User: My target is a DUF3467 domain-containing protein from the Bacteroidota/Chlorobiota group: MSTVHRYVIFGPDTALAQMPAKVLEAVKPKFSYEYNSQTTGDIVVVSVYEEYERSSNSTVTLTTVIEKNSKFVRVQLKKAGGRIGFRGSSIREEQNIESGFLEFVMDFADRHGCSMQKDTSADDTEE

The starting design is a 68-residue minibinder: GEVEYPYTLEDEDGNTVRFYDAGEDARRAAEAAARRLRAEGVEAELDPDGTIRLSSEDFRRYLALLFQ

Structure prediction before any mutation:
């Protein structure tokens, strides 16, 4: 069972337009595909990241979806694999692929005068 | 670093999907993708620039598979 986290980013269109490419430059995925609509100019980027998690001896997969339109960018993340439930050796702050991705997006938004909000309505669909 | 997309799908209306896969040779990836599409019965044209052109119907079908 996994949770999809969603965020919406508002800001100047010039900043929003750059975000999909800048994310790919900063955090290189295993593979990615980018849809461009000629009619609307909308962009959807789906990326898959893989990371071996030594503490659980398993592969962690992070799937991200970045949707850019003329008004905002929506970012969705779904992490699979890697569980703390069997035994946690430390609760100290640990960087992983999900936190690194979010940190980059938040930093980008701050630097370009964008605001970022978590969309909690999507979390209610996972029961 | 710069992300290089080894190939692009394009439909009749100019909608595109560009693909990134780390370590792939762009021309070989484009040729392999076109062959795979043709093996599935899709009429796929591979242009010299690495763009694979599809009908809007086949493009939409392929998008549905990508977003499963």
């Amino acid at each position: 069972m996994s949770t999809v986290h969603r965020y919406v980013i508002f800001g100047p269109d010039t900043a929003l337009a750059q975000m999909p490419a800048k994310v790919l430059e900063a955090v290189k995925p295993k593979f990615s595909y980018e849809y461009n609509s000629q009619t609307t100019g909308d962009i959807v980027v789906v990326s898959v990241y893989e990371e071996y998690e030594r503490s659980s001896n398993s592969t962690v997969t992070l799937t991200t979806v970045i949707e850019k339109n003329s008004k905002f960018v929506r970012v969705q993340l779904k992490k699979a694999g890697g569980r703390i439930g069997f035994r946690g050796s430390s609760i100290r702050e640990e960087q992983n692929i999900e936190s690194g991705f979010l940190e980059f997006v938040m930093d980008f938004a701050d630097r370009h005068g964008c605001s970022m909000q978590k969309d909690t309505s999507a979390d209610d669909t996972e029961e | 670093g710069e992300v290089e997309y080894p190939y692009t799908l394009e439909d009749e209306d100019g909608n595109t999907v560009r693909f990134y896969d780390a370590g792939e040779d762009a021309r070989r990836a484009a040729e392999a993708a076109a062959r795979r599409l043709r093996a599935e019965g899709v009429e796929a044209e591979l242009d010299p620039d690495g763009t694979i052109r599809l009908s809007s119907e086949d493009f939409r079908r392929y998008l549905a598979l990508l977003f499963q």

How does it sit on the target?

Expert: Every binding verdict here is a prediction from a modeled interface, so structures and outcomes alike are computed, not measured.

The binder's second strand pairs with a target strand, with backbone hydrogen bonds from binder T16, R18, Y20 and A22 to target N36, E34, S32 and K30, respectively. Binder R18 also forms a salt bridge with target E34, and binder N15 hydrogen-bonds to the backbone of target Q38. Binder V17 and F19, with F59, L63, L66 and F67 from the second helix, cover target Y33, Y35, V44 and V46. On the first strand, binder V3 rests against target L24.

User: Does F19I give this binder better affinity than the starting design has?

Expert: No, predicted affinity is about equal. Both side chains lie against target Y33, which suggests that this contact needs hydrophobic bulk but no aromatic ring. The start remains the working design.

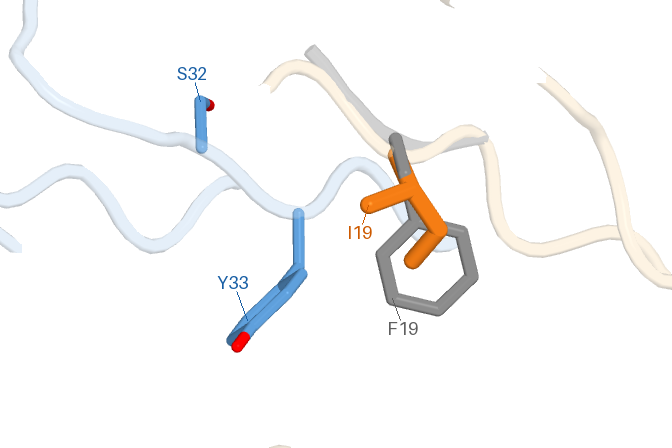
F19I beside target S32 and Y33, with the old side chain gray, the new one orange and target residues blue. Here and below, any dashes link polar atoms that lie close in one sampled model; only those that persist from model to model count as bonds in the text.

User: Relative to the working design, would N15D raise or lower binding?

Expert: Neither; predicted binding is about unchanged. Aspartate, similar in size to asparagine, keeps the hydrogen bond to the target Q38 backbone. It adds another to target Y35 and touches target S37, but these bring no clear gain, so N15 stays.

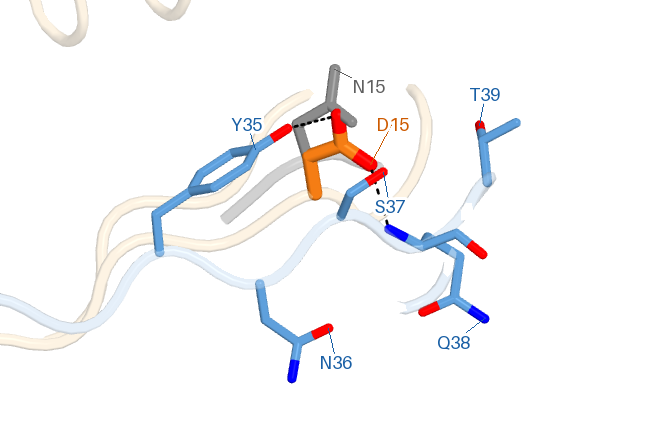
N15D with target Y35, S37 and Q38.

User: What would you expect D13S/F59M/L66F/F67M to do to binding, if anything?

Expert: Probably weaken it greatly, and no reliable bound arrangement is predicted. Binder D13, in a loop, only grazes target Q38, whereas the three helix residues cover target Y33, Y35, V44 and V46. Swapping two rings for flexible methionines and enlarging the leucine may spoil that fit, though no single change can be blamed.

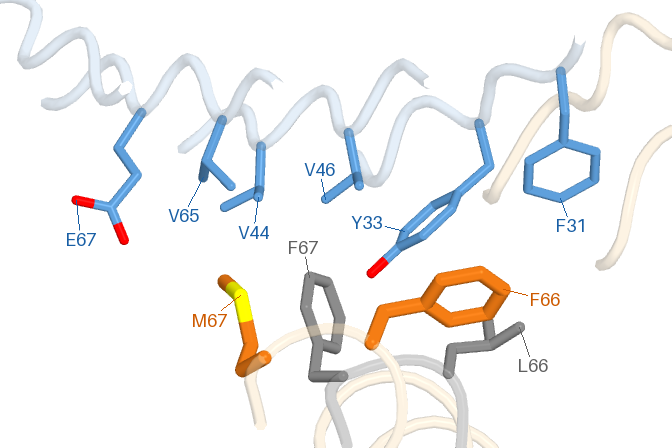
F67M and L66F with target Y33, V44 and V46.

User: With N15A, is binding tightened or loosened?

Expert: Loosened a great deal, by the look of the prediction, which cannot place the binder with confidence. Alanine has no polar side chain, so losing the hydrogen bond to the target Q38 backbone is a plausible cause.

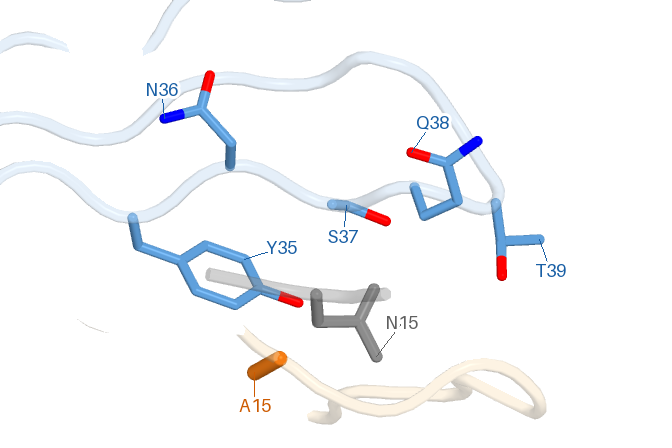
N15A laid onto the earlier design's pose, near target S37 and Q38.

User: I'm thinking about N15Q. Worth it?

Expert: Probably not; binding is predicted to fall sharply, with no trustworthy placement. Glutamine keeps the amide but is one carbon longer. Since aspartate is tolerated and alanine is not, the spot beside target Q38 seems to need a polar group at just asparagine's reach.

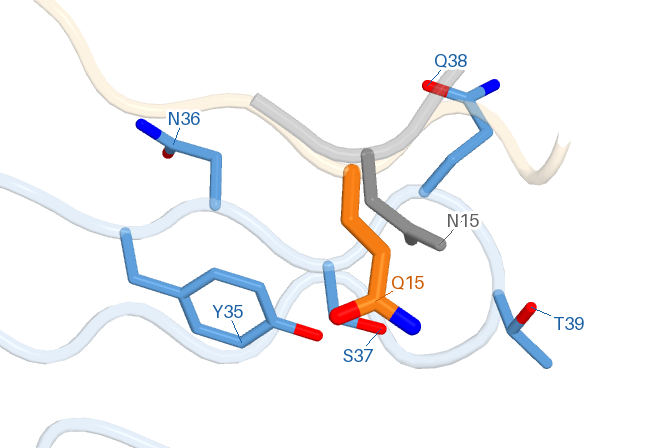
N15Q laid onto the earlier design's pose, near target S37 and Q38.

User: Is V17H/R18K/Y20S/L66W an upgrade or a downgrade for binding?

Expert: A large predicted downgrade, leaving the complex uncertain. Histidine brings polarity to where binder V17 meets target Y35, and lysine alters the group that pairs with target E34. Serine removes the ring lying against target P29 and S32, while tryptophan may crowd target Y33. Any of these could contribute.

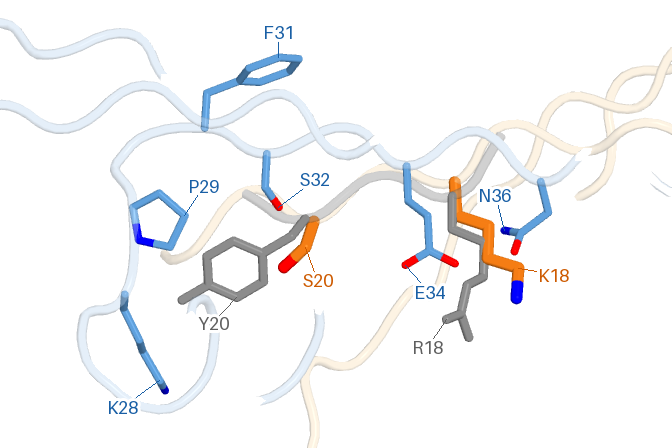
Y20S and R18K with target P29, S32 and E34.

User: Does E2P give better affinity than the working design has?

Expert: Yes, better predicted affinity. Binder E2, in a loop near the chain's start, has no lasting target contact, and proline only brushes target E25 and K28. Such light contacts do not explain the gain. E2P enters the working design.

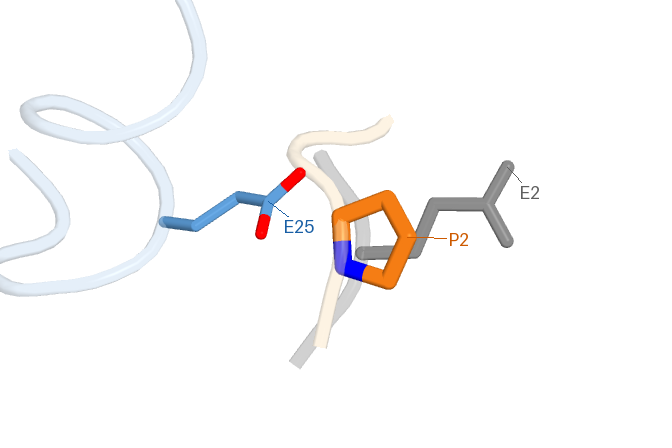
E2P near target E25.

User: Would R18Q be expected to raise or lower binding?

Expert: Lower it greatly, most likely, and no dependable binding geometry is predicted. Binder R18 meets target E34 through backbone pairing, side-chain packing and a salt bridge. Neutral glutamine could still pair its backbone but cannot form the bridge, so the charge probably matters.

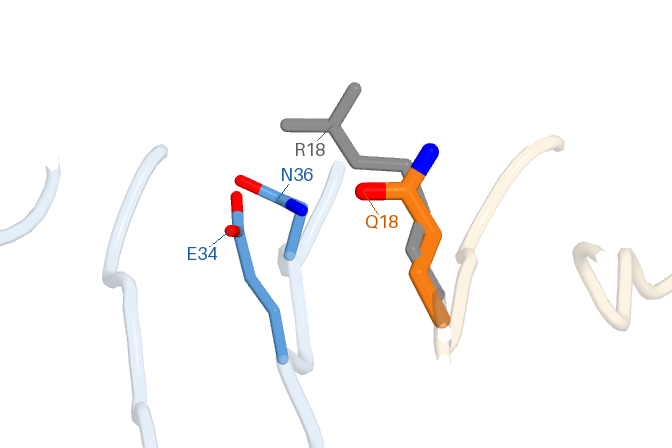
R18Q with target E34 and N36.

User: What would you expect V3L to do to the strength of binding?

Expert: Probably nothing, by the prediction. In the working design, binder V3 sits against target L24 and K28, while leucine only skims L24. The larger side chain finds no extra packing here, and valine stays for this round.

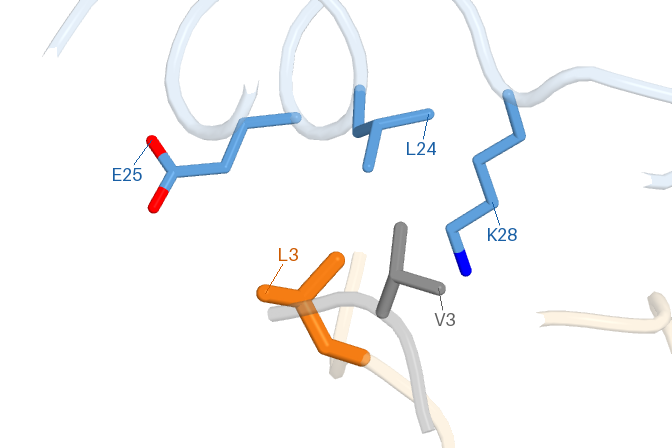
V3L with target L24, E25 and K28.

User: With V3L/D21Q/D49R/L54I, is binding tightened or loosened?

Expert: Tightened, in the prediction. This time binder L3 nestles against target L24 and K28 and also reaches P29. Binder Q21 grazes target K30 and F31 just as aspartate does, and binder loop positions 49 and 54 make no persistent target contact before or after. Because V3L alone is neutral, the gain seems to need at least one of the others. All four changes are carried forward.

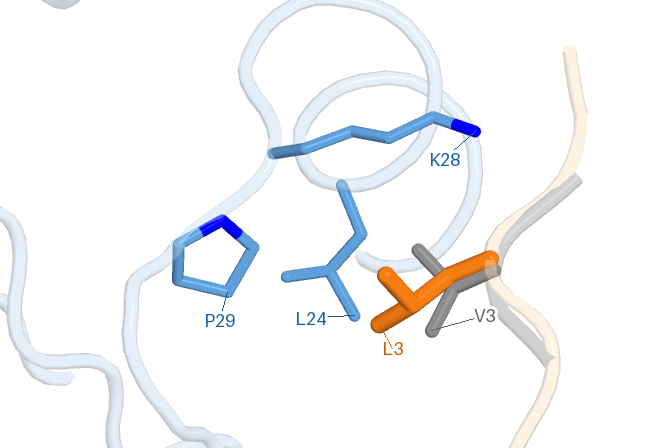
V3L with target L24, K28 and P29.

User: I'm considering L3I/Q21Y/A22E/F67L. Worth it?

Expert: Probably not; binding is predicted to fall. Binder Y21 gains packing against target F31, and binder E22 keeps alanine's contacts with target K30. However, binder I3 loses target K28, and binder L67 holds only target Y33, giving up Y35, V44 and V46. A hydrogen bond from binder Y5 to target E34 also goes. The smaller side chain at 67 is a reasonable suspect, but this round does not isolate it.

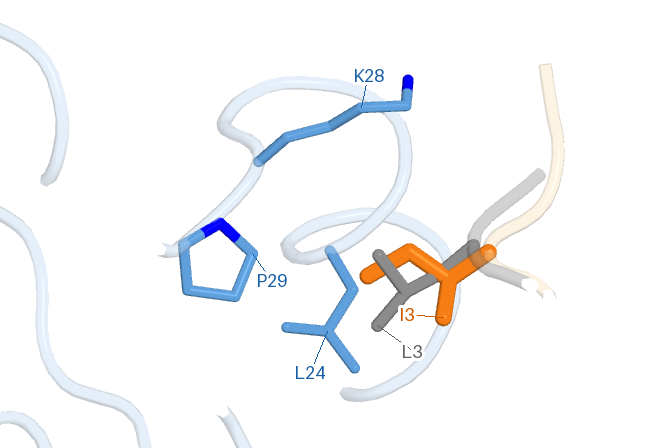
L3I with target L24, K28 and P29.

User: For binding, is P6L an upgrade or a downgrade?

Expert: A large predicted upgrade. Neither residue steadily touches the target, and the contacts do not explain the result: binder Y5 even loses its hydrogen bond to target E34, and binder Y20 its packing against target P29 and F31. Position 6 lies in the binder's first strand, where proline lacks the backbone NH used in sheet pairing, so leucine may support the fold better. P6L joins the working design.

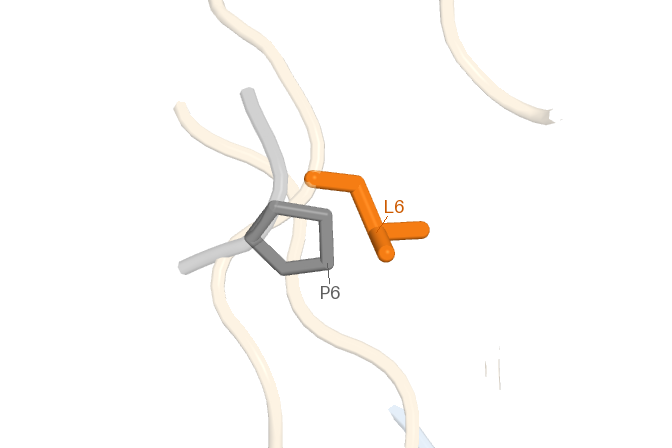
P6L, with no target residue close enough to be drawn.

User: Does L9I give better affinity than the working design has?

Expert: No, about equal predicted affinity. This exchanges similar hydrophobic side chains in the first strand, neither in regular contact with the target. L9 stays.

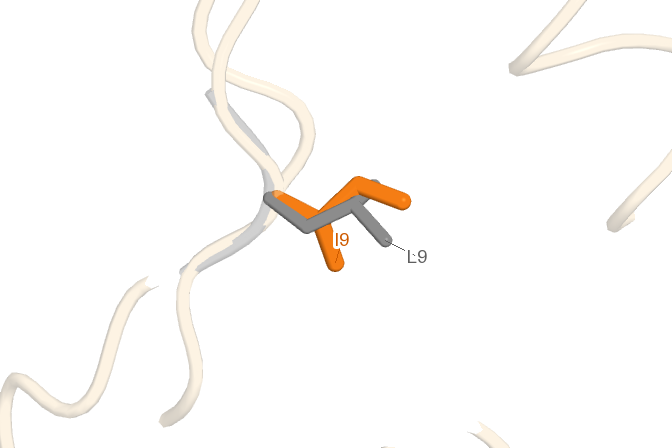
L9I, with no target residue near enough to show.

User: Would E24R raise or lower binding?

Expert: Neither; binding is expected to stay about the same. This binder loop position has no stable target contact with either charge, which may be why the reversal matters little. It is not kept.

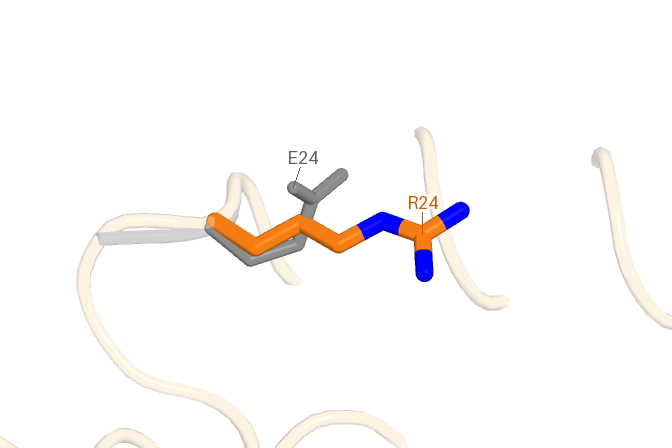
E24R, with no target residue within drawing range.

User: What would you expect F19Y/A22S/L63I/F67Y to do to binding?

Expert: Probably weaken it, by a wide predicted margin. Binder Y19 and I63 still meet target Y33 and Y35, respectively, and binder S22 keeps the backbone bond to target K30 but loses the packing. Binder F67 spans target Y33, Y35, V44 and V46, whereas Y67 hardly reaches V44. Binder L66 also loses a backbone hydrogen bond to target Y33. The added hydroxyl at 67 may suit this hydrophobic patch poorly, though the other changes could share the blame.

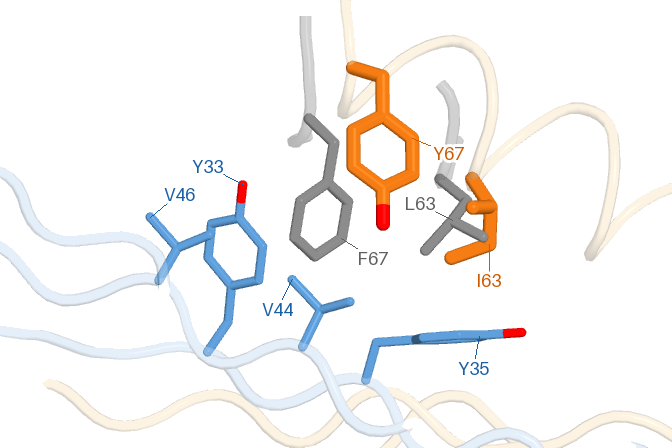
F67Y and L63I with target Y33, Y35, V44 and V46.

User: With P2E, is binding tightened or loosened?

Expert: Seemingly neither, as modeled. Binder P2 now has no consistent target contact, and the restored glutamate leans on target K28. Proline's earlier advantage may therefore depend on the surrounding sequence. The working design keeps P2.

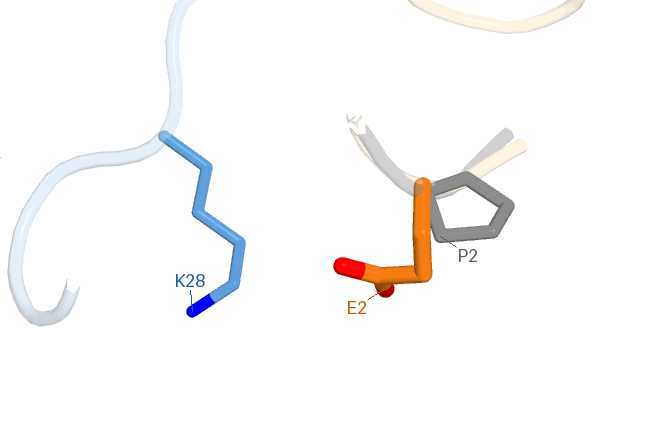
P2E beside target K28.

User: Which design comes out best overall?

Expert: The one carrying E2P/V3L/P6L/D21Q/D49R/L54I: GPLEYLYTLEDEDGNTVRFYQAGEDARRAAEAAARRLRAEGVEAELDPRGTIRISSEDFRRYLALLFQ

It is predicted to bind far better than the start, and its interface is modeled with confidence.

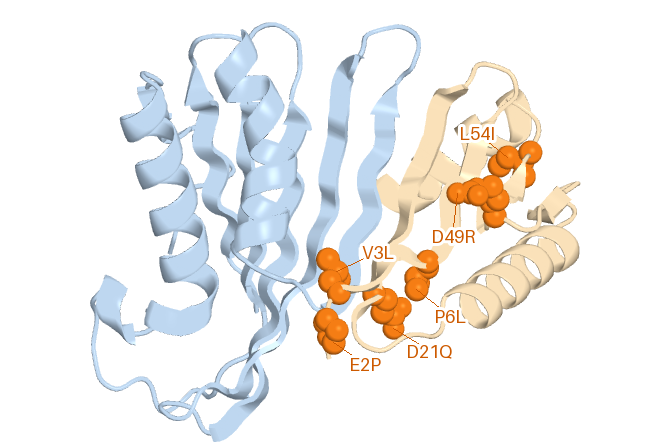
The whole final complex, with the target pale blue, the binder pale orange and side chains that differ from the start as orange spheres.

User: What does this target want from a binder?

Expert: The predictions favor a strand that pairs with target K30 through N36, using the backbone at binder positions 16, 18, 20 and 22. Along it, they favor a short polar side chain at 15, asparagine or aspartate, for the target Q38 backbone, and arginine at 18 for target E34.

They also favor hydrophobic cover for target Y33 and Y35 from binder V17, F59, L63, L66 and either phenylalanine or isoleucine at 19, with binder F67 extending to target V44 and V46. At the edge, binder L3 meets target L24 and P29. Away from the interface, leucine is strongly preferred to proline at binder position 6.

They argue against alanine or glutamine at binder position 15 and glutamine at 18. Replacing binder F67 also looks risky, although that evidence comes only from combined changes.